Client: The target is a zinc-ribbon domain-containing protein from Alphaproteobacteria.

Target sequence: MARRDNLADDWPPLRTITDLALGHWNVRLSCPHCKYIRVVSGGGLWYLFYNRHWSDNVREAPRRLFCARCRVRNGKKVAPRIEKTKDAPTGDSLPDPSDYEWKKLIARHRS

Starting minibinder: MKKIKKKLEELMNEFGSVEDLISWLKKIKLSAKEVKIFMKLLAKNGDEDTKELIKALKEILKRVEKEEKQ

Folding the sequences together gives this model.
Amino acid sequence: MARRDNLADDWPPLRTITDLALGHWNVRLSCPHCKYIRVVSGGGLWYLFYNRHWSDNVREAPRRLFCARCRVRNGKKVAPRIEKTKDAPTGDSLPDPSDYEWKKLIARHRS
Amino acid sequence: MKKIKKKLEELMNEFGSVEDLISWLKKIKLSAKEVKIFMKLLAKNGDEDTKELIKALKEILKRVEKEEKQ
Repeated sequence: MARRDNLADDWPPLRTITDLALGHWNVRLSCPHCKYIRVVSGGGLWYLFYNRHWSDNVREAPRRLFCARCRVRNGKKVAPRIEKTKDAPTGDSLPDPSDYEWKKLIARHRS
Repeated sequence: MKKIKKKLEELMNEFGSVEDLISWLKKIKLSAKEVKIFMKLLAKNGDEDTKELIKALKEILKRVEKEEKQ
């Protein structure tokens, strides 16, 4: 992969969790209400959405999730903010896709 | 409610779906009273997912009430 002279990483606009996974980003999930933060792997989050057949559009994806603390404490559904990060994942690991499934993802995305 | 909060945070990876919450609620032992309280709490903040969750909680409530009679 060639880089520009300034070594700026001009990533394409990240519209989907698939884009995040392909760019080798992790995902920072944060609750805008209680401020809890969790980092999950991009591949793991992609695999979760893939297995559940959910749209992984980053505008739609937060609607599939909610902050458990707010849901239990207040009954309030508070969707997380989704941000890319290079920070290491925190908490329990999500299952990663197999190499075969990952290669299928890459082939489908570029076609 | 503190018991439910602690177990939920341990089981749901702190950010979960309605499906994850339903699965977790089926795994823990809740009293009929606790289920009813949670249903009332959820009804105050109704949205599209809340209807599905309340429907699942009604099913859980029927099972728990049957078990409590035994």

Consultant: Every structure and outcome here is a computed prediction, not a measurement.

Client: M1F/F38Y/D47R would impair recognition of the target. True?

Consultant: True, predicted recognition suffers. Binder Met1, Phe38 and Asp47 only graze the target around Arg71, Val72 and Lys77. The variant cannot be placed reliably, so no contact explains the loss.

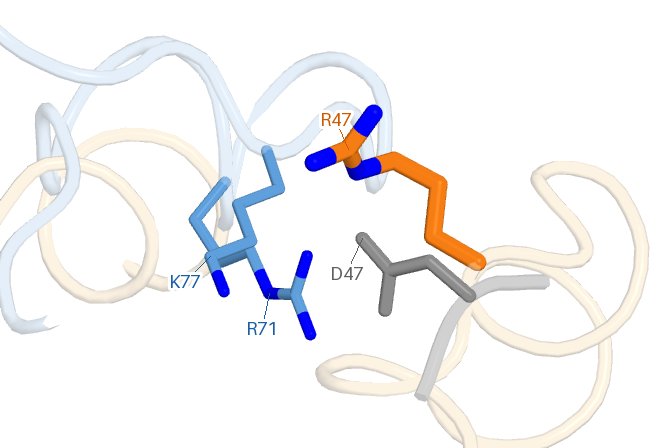
D47R overlaid on the earlier pose, with the old side chain gray, the new one orange, and target Arg71 and Lys77 blue. In every panel, a dashed line is a polar contact in that particular model; only those that persist from model to model count as bonds in the text.

Client: Is binding lower or higher after L41T?

Consultant: Higher, as predicted, making this the incumbent. In the binder's third helix, Leu41 rests against target Asn74 and Gly75, while threonine keeps only Asn74. A smaller, polar group may suit that neighbour, though no new contact explains the gain.

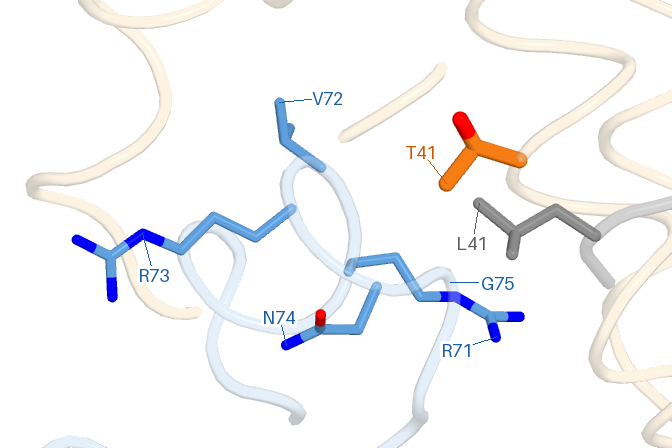
L41T beside target Asn74 and Gly75.

Client: What does F15V do to affinity?

Consultant: It sharply reduces predicted affinity. Phe15, in the loop after the binder's first helix, nestles among target Leu29, Ser30, Cys31, Tyr36, Arg38, Cys67 and Pro80. Valine is probably too small to fill that pocket, and no dependable complex emerges.

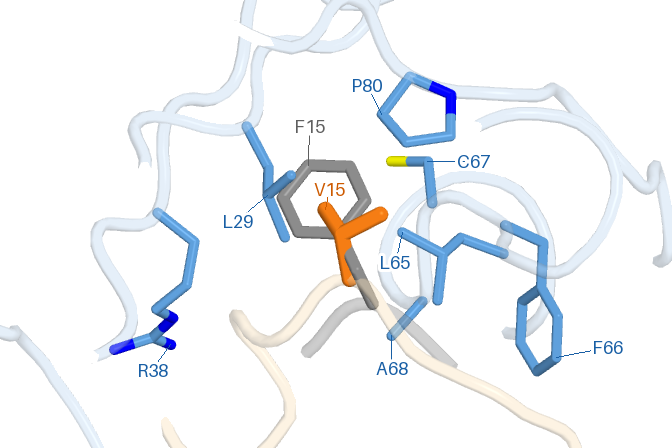
F15V among target Leu29, Arg38, Cys67 and Pro80.

Client: Is K5L/E14K/D47Y predicted to strengthen or weaken binding?

Consultant: It is predicted to weaken it greatly, leaving the binder's placement uncertain. Binder Lys5 has no stable contact, but Glu14 and Asp47 form salt bridges with target Arg38 and Arg71, respectively. Losing those could matter, but this design isolates none of the mutations.

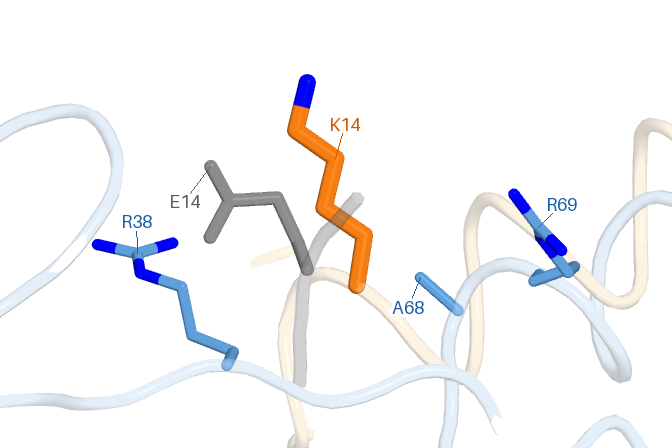
E14K overlaid on the earlier pose, near target Arg38, Ala68 and Arg69.

Client: Does G16M/L21F/T41R leave binding unchanged?

Consultant: No, modelled binding rises, and all three mutations enter the incumbent. Binder Met16 keeps glycine's backbone hydrogen bond to target Phe66 and adds packing against Ala68. In the binder's second helix, Phe21 retains leucine's contacts with target Phe66 and Arg71 and also reaches Ala68 and Val72. Binder Arg41 still touches target Asn74 and hydrogen-bonds to the Val72 backbone. Fuller packing plausibly helps, but the credit cannot be divided.

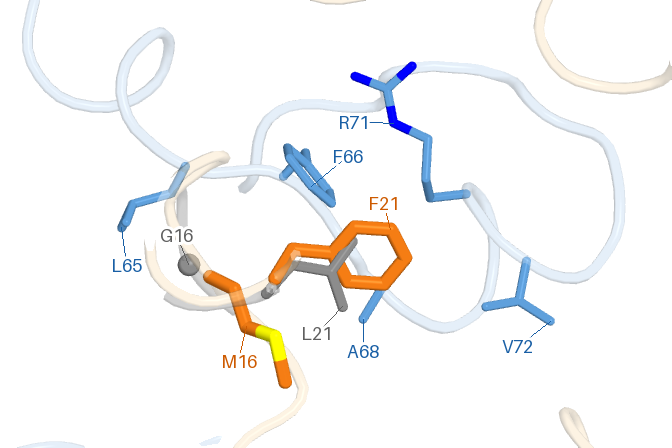
L21F and G16M near target Phe66, Ala68, Arg71 and Val72.

Client: Summarise the binding consequence of D20W.

Consultant: Reduced binding is predicted. Asp20, in the binder's second helix, forms a salt bridge with target Arg52. Tryptophan instead leans on target Leu94, and binder Ser17 loses its hydrogen bond to Arg52. The hydrophobic contact apparently fails to replace those polar ones.

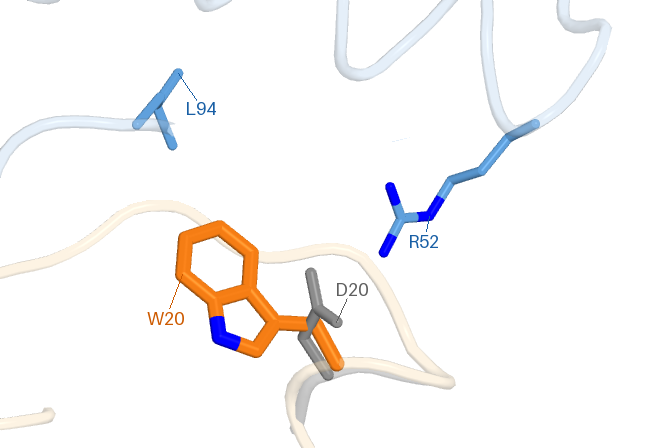
D20W with target Arg52 and Leu94.

Client: F15V would impair recognition in the current incumbent. True?

Consultant: True, and severely, by prediction. Binder Phe15 occupies the same pocket as before, and valine again yields no trustworthy arrangement. The added packing nearby does not seem to compensate for the missing ring.

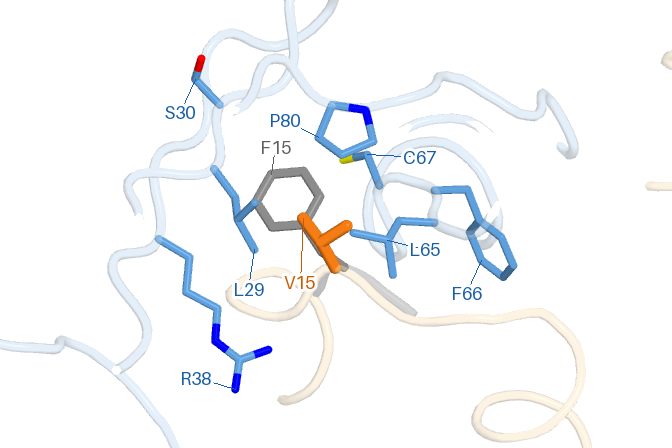
F15V among target Leu29, Ser30, Arg38, Cys67 and Pro80.

Client: Is binding lower or higher after E14G?

Consultant: Neither; predicted binding is essentially the same, so the incumbent stays. Glycine gives up binder Glu14's contacts with target Tyr36 and its salt bridges to Arg38 and Arg69, keeping the backbone hydrogen bond to Ala68. The acidic side chain therefore seems to bring little net benefit.

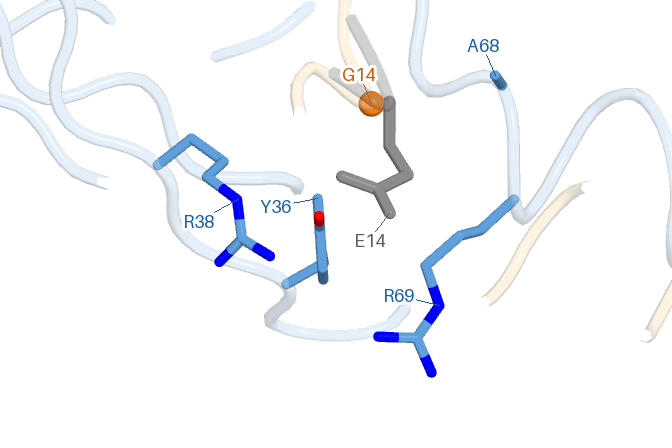
E14G near target Tyr36, Arg38, Ala68 and Arg69.

Client: What does E14K alone do to affinity?

Consultant: It raises predicted affinity and joins the incumbent. Binder Lys14 loses the salt bridges but keeps the backbone bond to target Ala68, has a backbone hydrogen bond with Tyr36, and lies against Tyr36 and Arg69. Binder Glu9 gains a salt bridge to target Arg69, and binder Met12 a backbone hydrogen bond with target Tyr36. These gains may outweigh the repulsion between lysine and Arg69. The earlier triple mutant is thus a poor guide to this mutation.

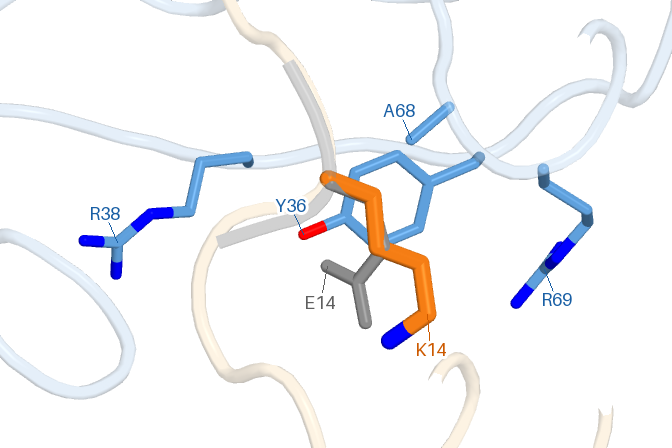
E14K near target Tyr36, Arg38, Ala68 and Arg69.

Client: Is F38V predicted to strengthen or weaken binding?

Consultant: Much weaker binding is predicted. Phe38, in the binder's third helix, covers target Arg71 and Val72, whereas valine makes no lasting contact. Binder Ile4 and Leu8 also lose contacts, suggesting that the ring helps seat the first helix.

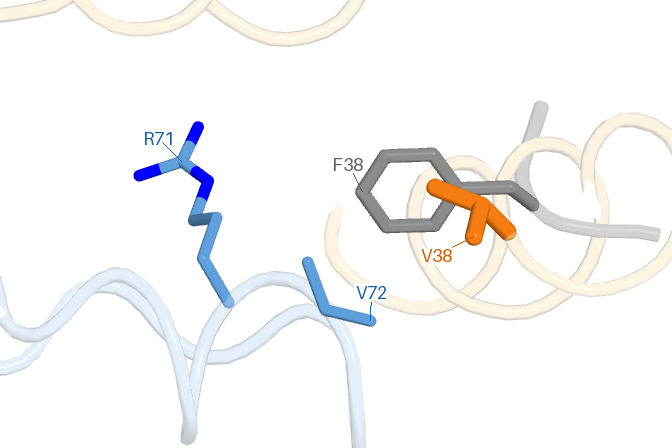
F38V beside target Arg71 and Val72.

Client: Does M16F/V18I/F38Y leave binding unchanged?

Consultant: No, computed binding falls steeply. In the incumbent, Met16 bonds to the backbone of target Phe66, binder Val18 skims that residue, and binder Phe38 meets target Arg71 and Val72. Larger side chains might crowd this area, but without a credible complex the cause stays open.

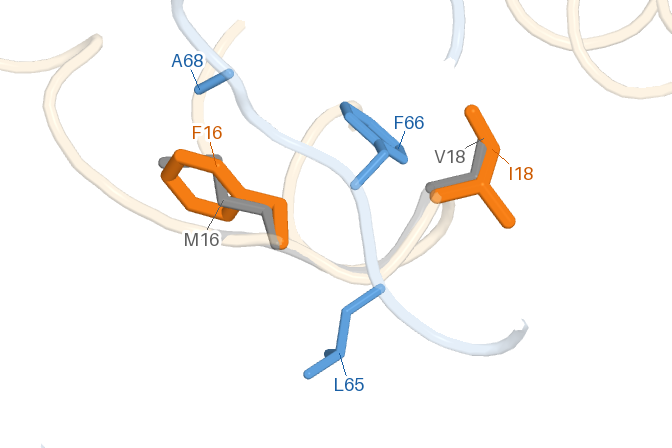
M16F and V18I near target Leu65, Phe66 and Ala68.

Client: Summarise the binding consequence of R41A.

Consultant: Predicted binding is about unaltered, and the incumbent keeps Arg41. Arginine hydrogen-bonds to the backbone of target Val72 and Arg73 and rests on Asn74, while alanine merely brushes Asn74 and Gly75. Those bonds appear dispensable.

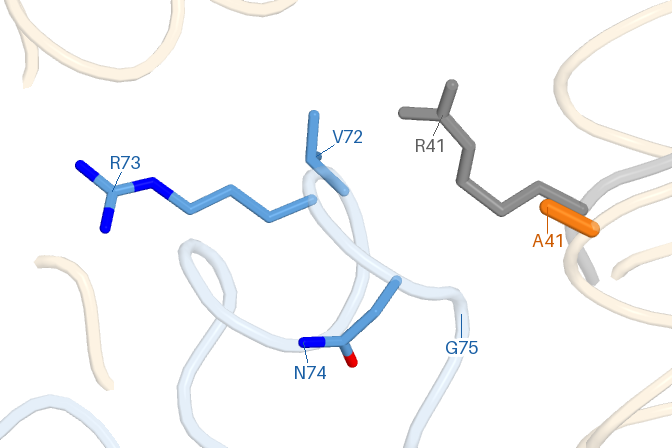
R41A beside target Val72, Arg73, Asn74 and Gly75.

Client: L53E would impair recognition. True?

Consultant: True, a large loss is predicted. Leu53, in the binder's fourth helix, lies against target Arg71. Glutamate makes a salt bridge there, but the first helix's contacts shift, with binder Ile4 leaving target Val72 and binder Leu8 leaving target Ala68 and Arg69. A charge here may disturb hydrophobic packing worth more than the bridge.

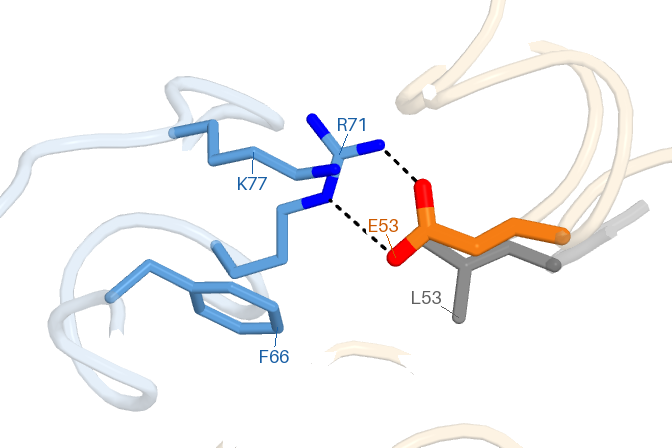
L53E near target Phe66, Arg71 and Lys77.

Client: Is binding lower or higher after D20E/F38M/E48K?

Consultant: Far lower in the prediction, with no reliable docking. The mutations lengthen binder Asp20, the partner of target Arg52, remove the ring from target Arg71 and Val72, and reverse the charge paired with target Lys77. Any of these could contribute.

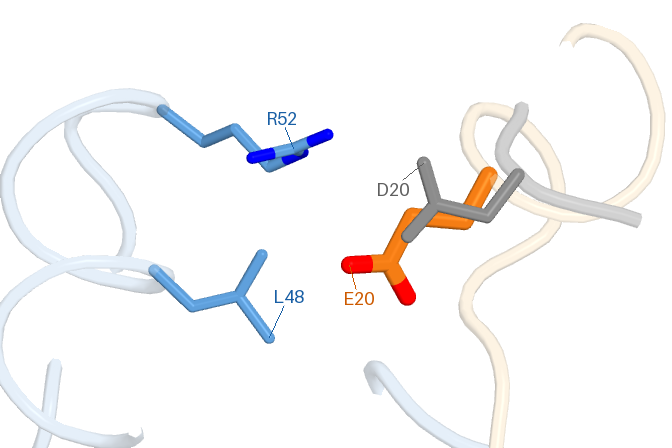
D20E near target Leu48 and Arg52.

Client: What does D20E alone do to affinity?

Consultant: It greatly reduces expected affinity, although the salt bridge to target Arg52 survives. Binder Glu9 loses target Arg69, and binder Met12 loses target Tyr36 and Gly91. Accommodating the longer side chain may displace the binder, so matching charge is apparently not enough.

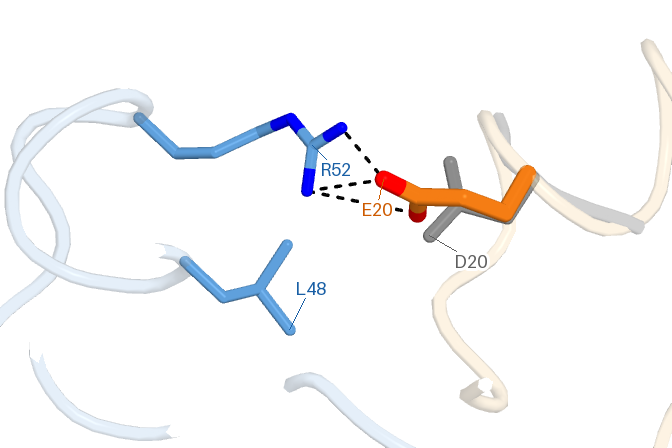
D20E with target Leu48 and Arg52.

Client: Is M1D predicted to strengthen or weaken binding?

Consultant: It is predicted to weaken it markedly. Met1, at the binder's tip, hardly reaches target Val72, and aspartate holds no steady contact. Binder Ile4, Leu8 and Glu9 lose contacts while Asn13 and Asn45 gain some. The local contacts do not explain so large an effect.

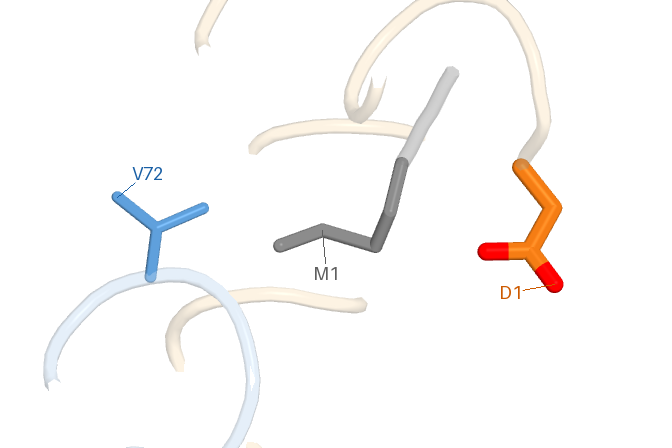
M1D near target Val72.

Client: Does F38Y alone leave binding unchanged?

Consultant: No, modelled binding drops sharply. Tyrosine keeps phenylalanine's contact with target Val72 but trades packing against Arg71 for a hydrogen bond to its backbone. Binder Ile4 and Leu8 lose contacts, as with valine, suggesting a fit that tolerates neither a smaller group nor an added hydroxyl.

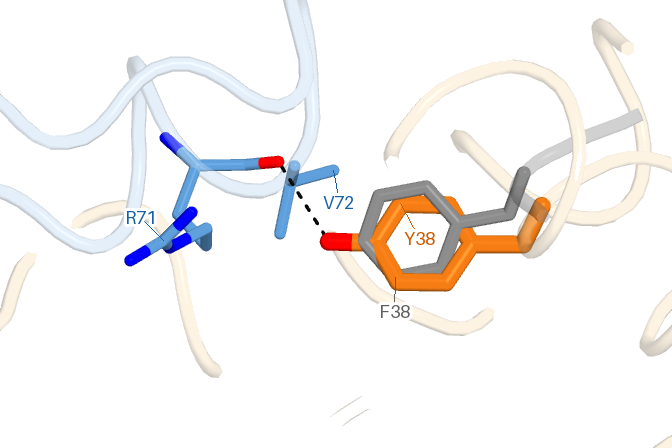
F38Y beside target Arg71 and Val72.

Client: Which design is best overall?

Consultant: The one carrying E14K/G16M/L21F/L41R relative to the start. It is predicted to bind far better, with a confidently modelled interface.

Final sequence: MKKIKKKLEELMNKFMSVEDFISWLKKIKLSAKEVKIFMKRLAKNGDEDTKELIKALKEILKRVEKEEKQ

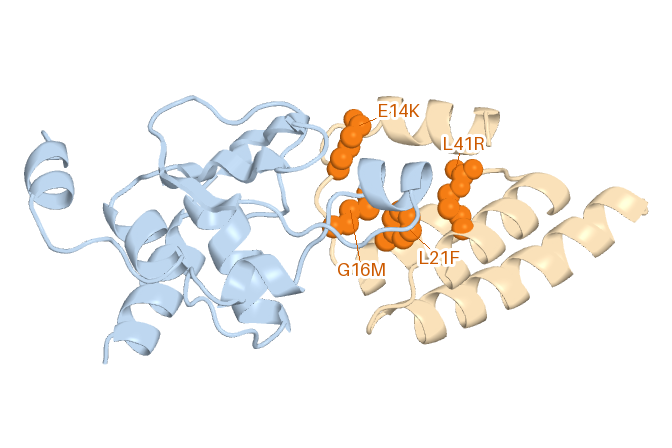
The final complex, with the target pale blue, the binder pale orange, and side chains that differ from the start as orange spheres.

Client: What does this target want from a binder?

Consultant: The predictions favor phenylalanine at binder position 15, filling the pocket around target Leu29, Tyr36 and Cys67, and at 38, against target Arg71 and Val72. They favor a short acid at 20, facing target Arg52, and hydrophobic leucine at 53, beside target Arg71. Binder positions 14 and 16 pair their backbones with target Ala68 and Phe66, with lysine preferred at 14. Binder Met16 and Phe21 are supported only as part of a group, while position 41 accepts arginine or alanine.

The predictions argue against shrinking binder Phe15 or Phe38, adding a hydroxyl at 38, enlarging Asp20, or placing acids at 1 or 53. Even on this arginine-rich surface, they favor preserving the fit over adding a salt bridge.